Scientist: The target is a YchJ family protein from uncultured Ilyobacter sp.

Target sequence: MTVCPCKSGKKYEECCKKYIKGTLLPPTAELLMRSRYTAYTIGDIDYILETHDPETVSDISRDTVLAWSESSKWQGLEIVNIKSGKVRDKKGIVEFKVYYTVEEKNQVHHERSQFIKTKGRWYYHGWAK

Starting nanobody, numbered sequentially like the target: QVQLQESGGGLVQTGGSLRLSCKASGRDFVEFVMAWSRQAPGKQREFVASILPVPRIKYYSGSVKGRFTVSRDNAKETVYLQMNDLKPEDSAVYYCAAQRLSMFSFGRKEYDYWGRGTQVTVSS

Colleague: All structures and binding effects here are computed predictions, not laboratory measurements.

Scientist: Does S102H/G107F, in the binder's CDR3, do anything to binding?

Colleague: Yes, it is predicted to weaken it. Ser102 hydrogen-bonds to the target's Glu111 and Tyr124, whereas histidine only rests against Tyr124, Gly126 and Trp127. The binder's new Phe107 reaches target His52 and Thr56. Losing serine's bonds may outweigh the added packing, though either edit could be responsible. We keep the starting design.

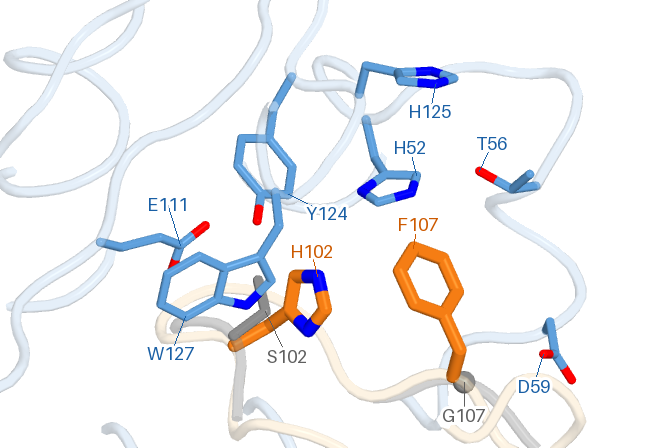
S102H/G107F near target Glu111, Tyr124 and His52, with old side chains gray, new ones orange and target residues blue. The close-ups each come from a single predicted structure, whose polar contacts are dashed; only those that persist from model to model count as bonds in the text.

Scientist: Would switching to F32Y/M103W improve our hit?

Colleague: No, it is a lateral change in the predictions, so we leave it. Binder position 32, in CDR1, has no stable contact either way. In CDR3, Trp103 keeps methionine's largely aromatic target neighbors, including Tyr40, Trp68 and Trp74, and adds His109. That pocket seems to have room for a ring, although binder Arg108 loses its salt bridge to target Asp59.

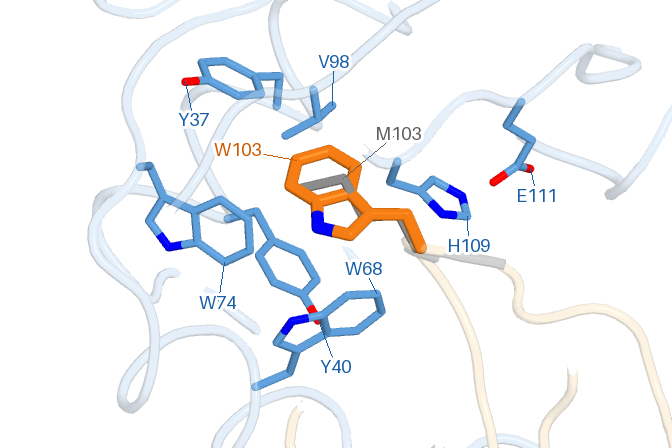
M103W among target Tyr40, Trp68, Trp74 and His109.

Scientist: Pick the word for Y59Q/S105G: stronger or weaker?

Colleague: Stronger, as modelled, making this the best design so far. In CDR2, Tyr59 merely leans on the target's Ser61, while glutamine hydrogen-bonds to both Ser61 and Thr64. A flexible amide plausibly suits those hydroxyl-bearing residues. CDR3 position 105 only grazes the target before and after, but we cannot divide the credit between the edits.

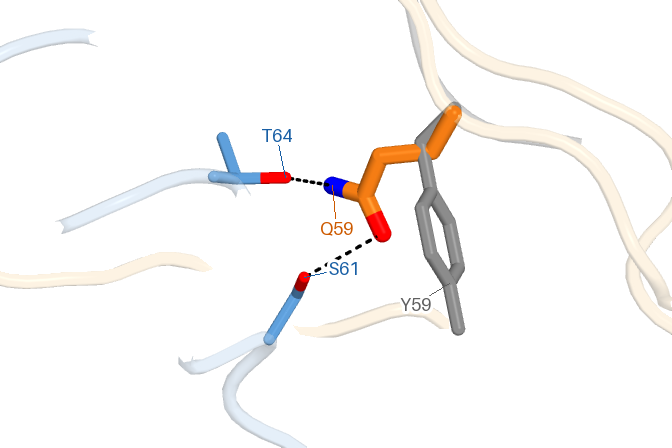
Y59Q beside target Ser61 and Thr64.

Scientist: Does R108L disrupt association with the target?

Colleague: No, predicted association is unaffected, and arginine stays. Both residues at this CDR3 position hold the target's Asp59 through a backbone hydrogen bond, which may explain why the side chain matters little in this design.

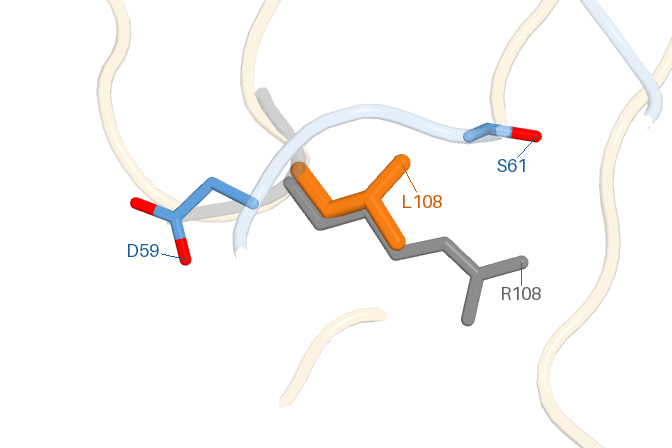
R108L near target Asp59 and Ser61.

Scientist: Does R100Y/S102N, also in CDR3, affect binding at all?

Colleague: Yes, computed binding weakens. The binder's Tyr100 lies against target Trp127, as arginine does. Asn102 keeps serine's hydrogen bond to target Tyr124 but loses the one to Glu111. The larger amide may fit less well, or arginine's charge may suit the tryptophan ring better. Neither edit is kept.

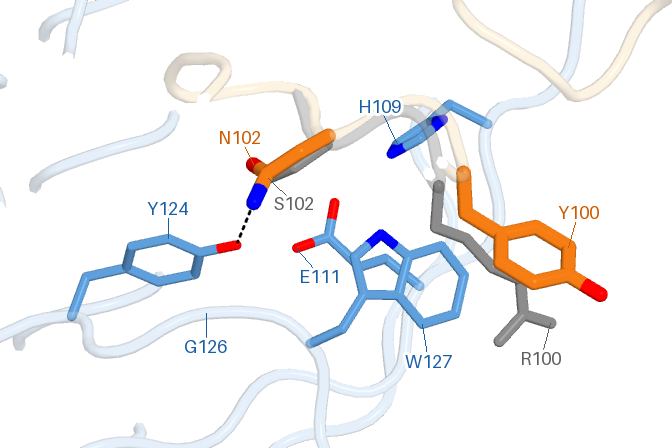
R100Y/S102N near target Glu111, Tyr124 and Trp127.

Scientist: Would swapping the best design so far for the F104G variant help?

Colleague: Yes, it is a predicted improvement, and we carry it forward. That is surprising, because the binder's Phe104 nestles among target residues including Met33, Tyr40, Ile48 and Phe96. Glycine gives that up for a backbone hydrogen bond to target His52, while the neighboring binder Met103 gains a backbone bond to Arg36 and packing on Phe96. Removing the ring may let CDR3 settle more comfortably.

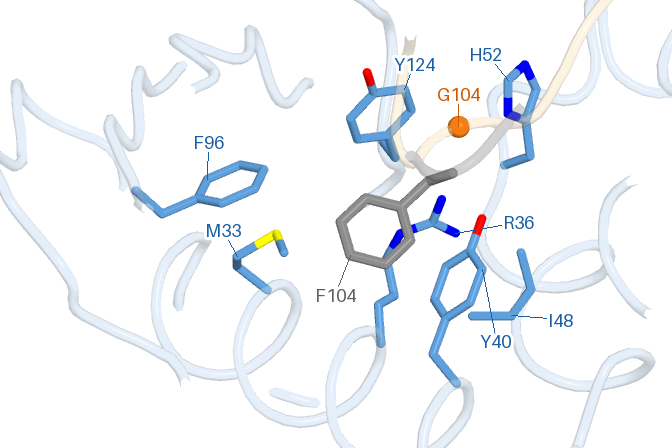
F104G near target Arg36, Ile48, His52 and Phe96.

Scientist: Is R56T stronger or weaker?

Colleague: Neither; predicted binding is about equal. Neither arginine nor threonine at this CDR2 position makes lasting contact with the target here, so there is little to lose. Arg56 remains.

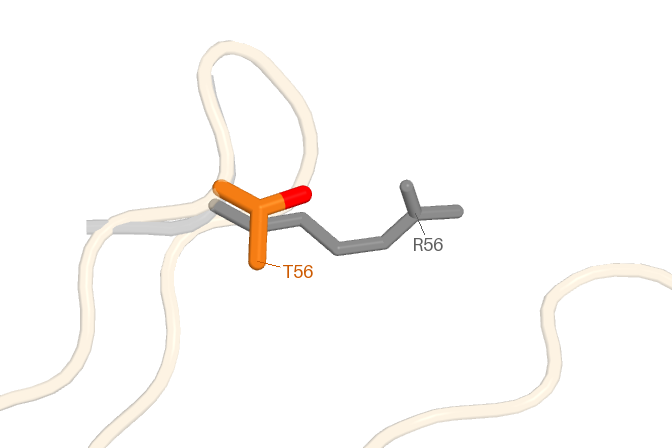
R56T, with no target residue close enough to draw.

Scientist: Does R100H/M103T disrupt association?

Colleague: Yes, severely in the prediction, which no longer places the binder reliably. In the design we retain, Arg100 lies on target Trp127, and Met103 reaches among target Tyr40, Trp68 and Phe96. Short, polar threonine probably fills that pocket poorly, but histidine may share the blame.

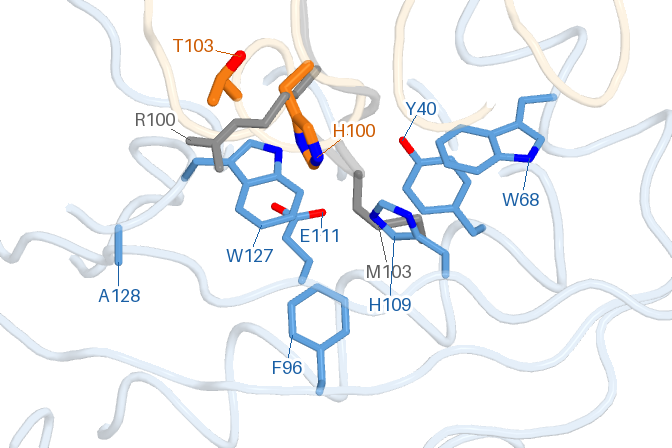
R100H/M103T laid onto the earlier design's pose, near target Tyr40, Trp68, Phe96 and Trp127.

Scientist: Does R100T/G104L/R108Y/E110M do anything to binding?

Colleague: Yes, predicted binding falls sharply, so we drop it. These CDR3 edits alter residues that meet the target's Trp127, His52 and Asp59. Restoring bulk at binder position 104 or shortening Arg100 could hurt, but without a dependable bound structure, the new contacts are unknown.

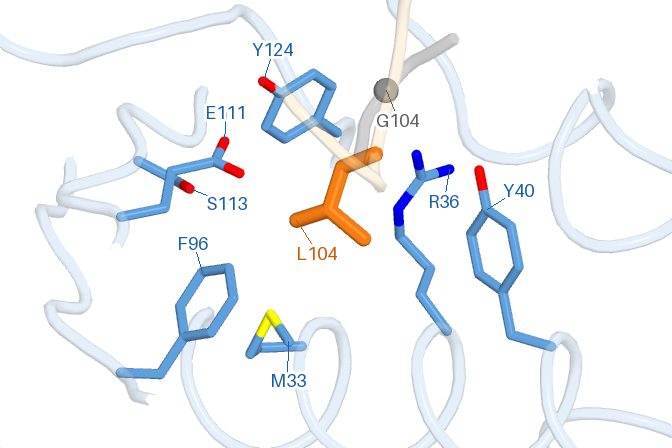
G104L near target Met33, Arg36, Tyr40 and Phe96.

Scientist: Would G104Y alone improve our hit?

Colleague: No, it is a computed setback, and glycine stays. Tyrosine occupies the same target pocket as the original phenylalanine, but the bond to His52 disappears, and binder Met103 loses its contacts with target Arg36, Phe96 and His109. A ring here seems to cost its neighbor a better fit, however well packed it looks.

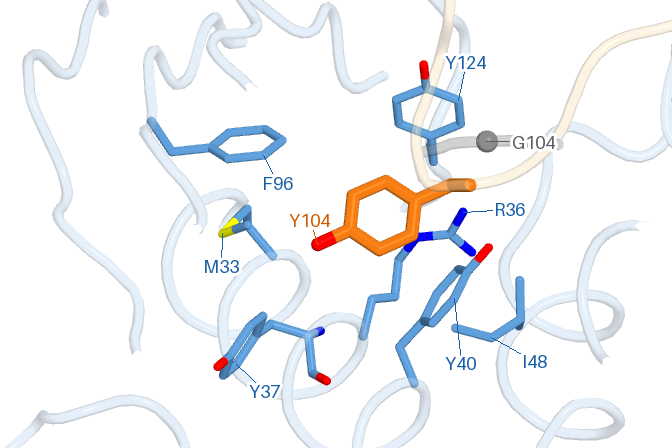
G104Y among target Met33, Arg36, Tyr40, Ile48 and Phe96.

Scientist: Stronger or weaker for R100D/F106I?

Colleague: Much weaker, by prediction, with no trustworthy binding arrangement, so both are discarded. The binder's Phe106 normally covers target Thr64 and Trp68 and makes a backbone bond with Ser61. Branched isoleucine may fit that surface badly, while aspartate reverses the binder's charge beside target Trp127. Both explanations remain guesses.

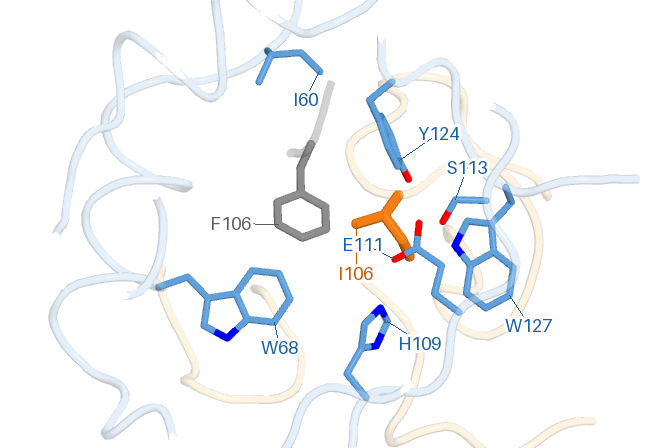
F106I laid onto the earlier design's pose, near target Ile60 and Trp68.

Scientist: Does G104Y/G107Y/R108K/K109R disrupt association?

Colleague: Yes, modelled association suffers, and we pass on it. Binder Tyr107 adds hydrogen bonds to target His52 and Thr56, while Lys108 and Arg109 preserve backbone bonds to Asp59. But binder Tyr104 again replaces glycine's bond to His52 with packing, and Met103 again loses target Arg36. Since G104Y is unfavorable alone, it is the likely culprit.

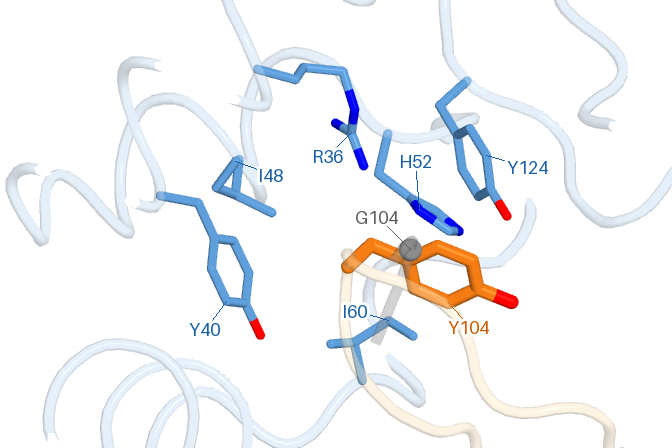
G104Y near target Arg36, Ile48, His52 and Tyr124.

Scientist: Does I57V/R100Q/S102P/G104P change binding at all?

Colleague: Yes, it is predicted to weaken it greatly, leaving no reliable complex, so nothing carries over. The original binder residues meet target Ala67, Trp127, Tyr124 and His52, respectively. Proline restricts the backbone and cannot donate a hydrogen bond, so two of them could distort CDR3, although no edit is isolated.

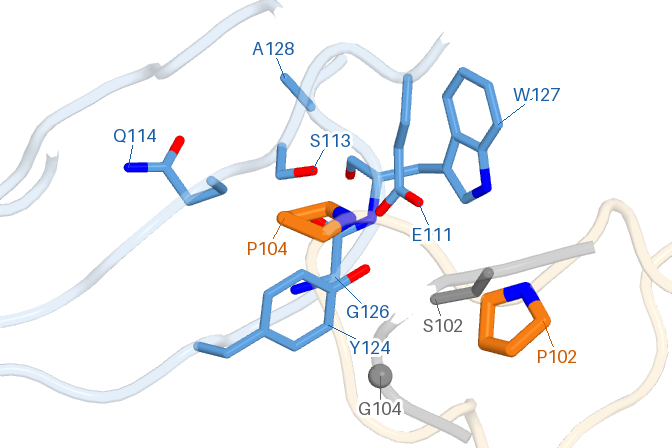
S102P/G104P laid onto the earlier design's pose, near target Glu111, Tyr124 and Trp127.

Scientist: Would moving to I57R be an improvement?

Colleague: No, the prediction is a setback, and we keep isoleucine. It sits in CDR2 against the target helix at Thr64, Ala67 and Trp68, while arginine retains only Ala67. Nearby, binder Val54 loses its backbone bond to target Tyr100. A long, charged side chain seems ill suited to this mostly nonpolar patch.

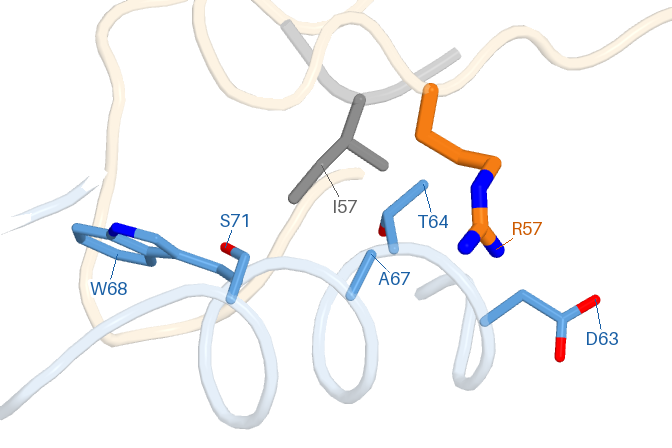
I57R near target Thr64, Ala67 and Trp68.

Scientist: Which word fits M103F/E110K, stronger or weaker?

Colleague: Neither; it is computed to be about equal and is not adopted. Binder Phe103 adds target Met33, Tyr37 and Val98 to methionine's packing partners, but loses the backbone bond to Arg36. The pocket again appears to accept a large hydrophobic residue. Binder position 110 only brushes target Asp59 with either charge.

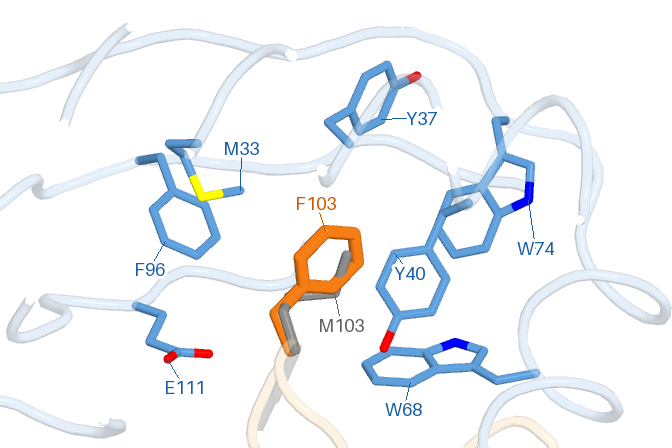
M103F among target Met33, Tyr37, Tyr40, Trp68 and Phe96.

Scientist: Does G104D/G105D/F106L/E110S disrupt association?

Colleague: Yes, predicted association is heavily disrupted, so we set it aside. Binder Asp104 gains a salt bridge to target Arg36, and Leu106 still touches Thr64 and Trp68, while positions 105 and 110 make little contact. However, the binder loses its bonds from Ser102 to target Tyr124, Met103 to Arg36, and position 106 to Ser61. Replacing two glycines with charged residues may strain the loop more than a salt bridge repays.

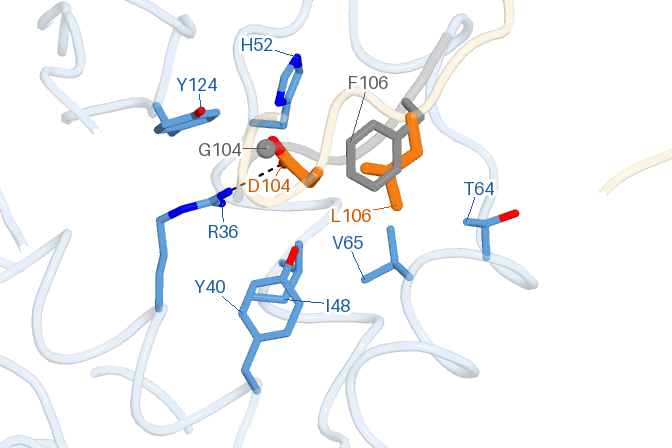
G104D/F106L near target Arg36, His52, Thr64 and Val65.

Scientist: Does V54A do anything to binding?

Colleague: Not really, it is neutral in the predictions, and valine stays. Alanine at this CDR2 position loses packing against the target's Val102 and Gln107 but keeps the backbone bond to its Tyr100. That packing apparently contributes little.

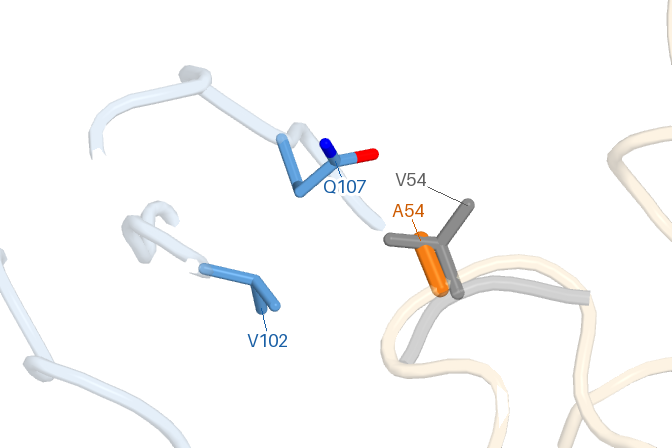
V54A near target Val102 and Gln107.

Scientist: Would swapping in P55G/I57V/K109T/E110K improve our hit?

Colleague: Yes, it is a predicted improvement, and we adopt it. In CDR2, Gly55 gives up proline's contacts with target Trp68 and Val102, while Val57 keeps Ala67 and picks up Val102. Binder Arg56, previously idle, forms a salt bridge with target Glu103. In CDR3, Thr109 releases target Asp59, and Lys110 makes a salt bridge to it. A rearranged CDR2 and the new charge pairs may explain the gain, but no single edit earns the credit.

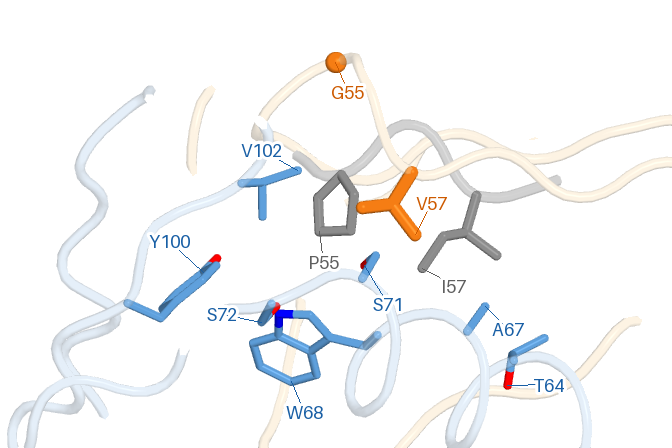
P55G/I57V near target Ala67, Trp68 and Val102.

Scientist: Which design comes out best overall?

Colleague: That one, combining P55G/I57V/Y59Q/F104G/S105G/K109T/E110K. It is predicted to bind far better than the start, with a confidently modelled interface.

Final sequence: QVQLQESGGGLVQTGGSLRLSCKASGRDFVEFVMAWSRQAPGKQREFVASILPVGRVKQYSGSVKGRFTVSRDNAKETVYLQMNDLKPEDSAVYYCAAQRLSMGGFGRTKYDYWGRGTQVTVSS

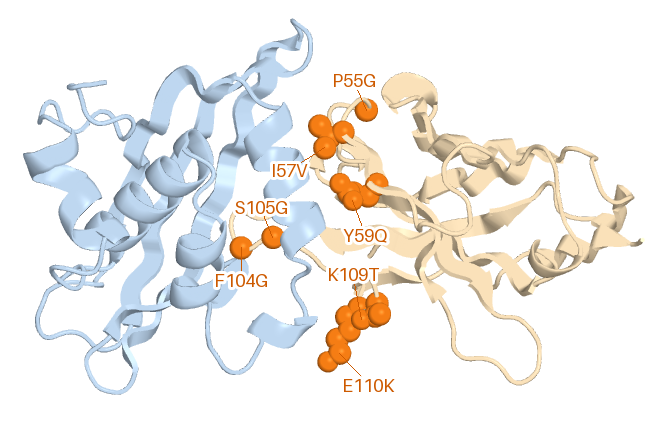
The whole final complex, with the target pale blue, the binder pale orange and side chains that differ from the start as orange spheres.

Scientist: So what does this target want from a binder?

Colleague: The predictions favor a CDR3 with a large hydrophobic residue at 103, reaching the target's Tyr40, Trp68 and Phe96, followed by glycine at 104. They favor keeping binder Arg100 and Leu101 by target Trp127, Ser102 by Tyr124, and Phe106 by Thr64, though these were never changed alone.

Around that core, the favored design has a compact nonpolar residue at 57 against target Ala67, glutamine at 59 by Thr64, and positive charges at 56, 108 and 110 facing target Glu103, Asp63 and Asp59. The predictions disfavor aromatic rings at binder position 104 and arginine at 57, and combinations putting proline or aspartate into the middle of CDR3 fare very poorly. Extra packing seems worthwhile only when the loop keeps its fit.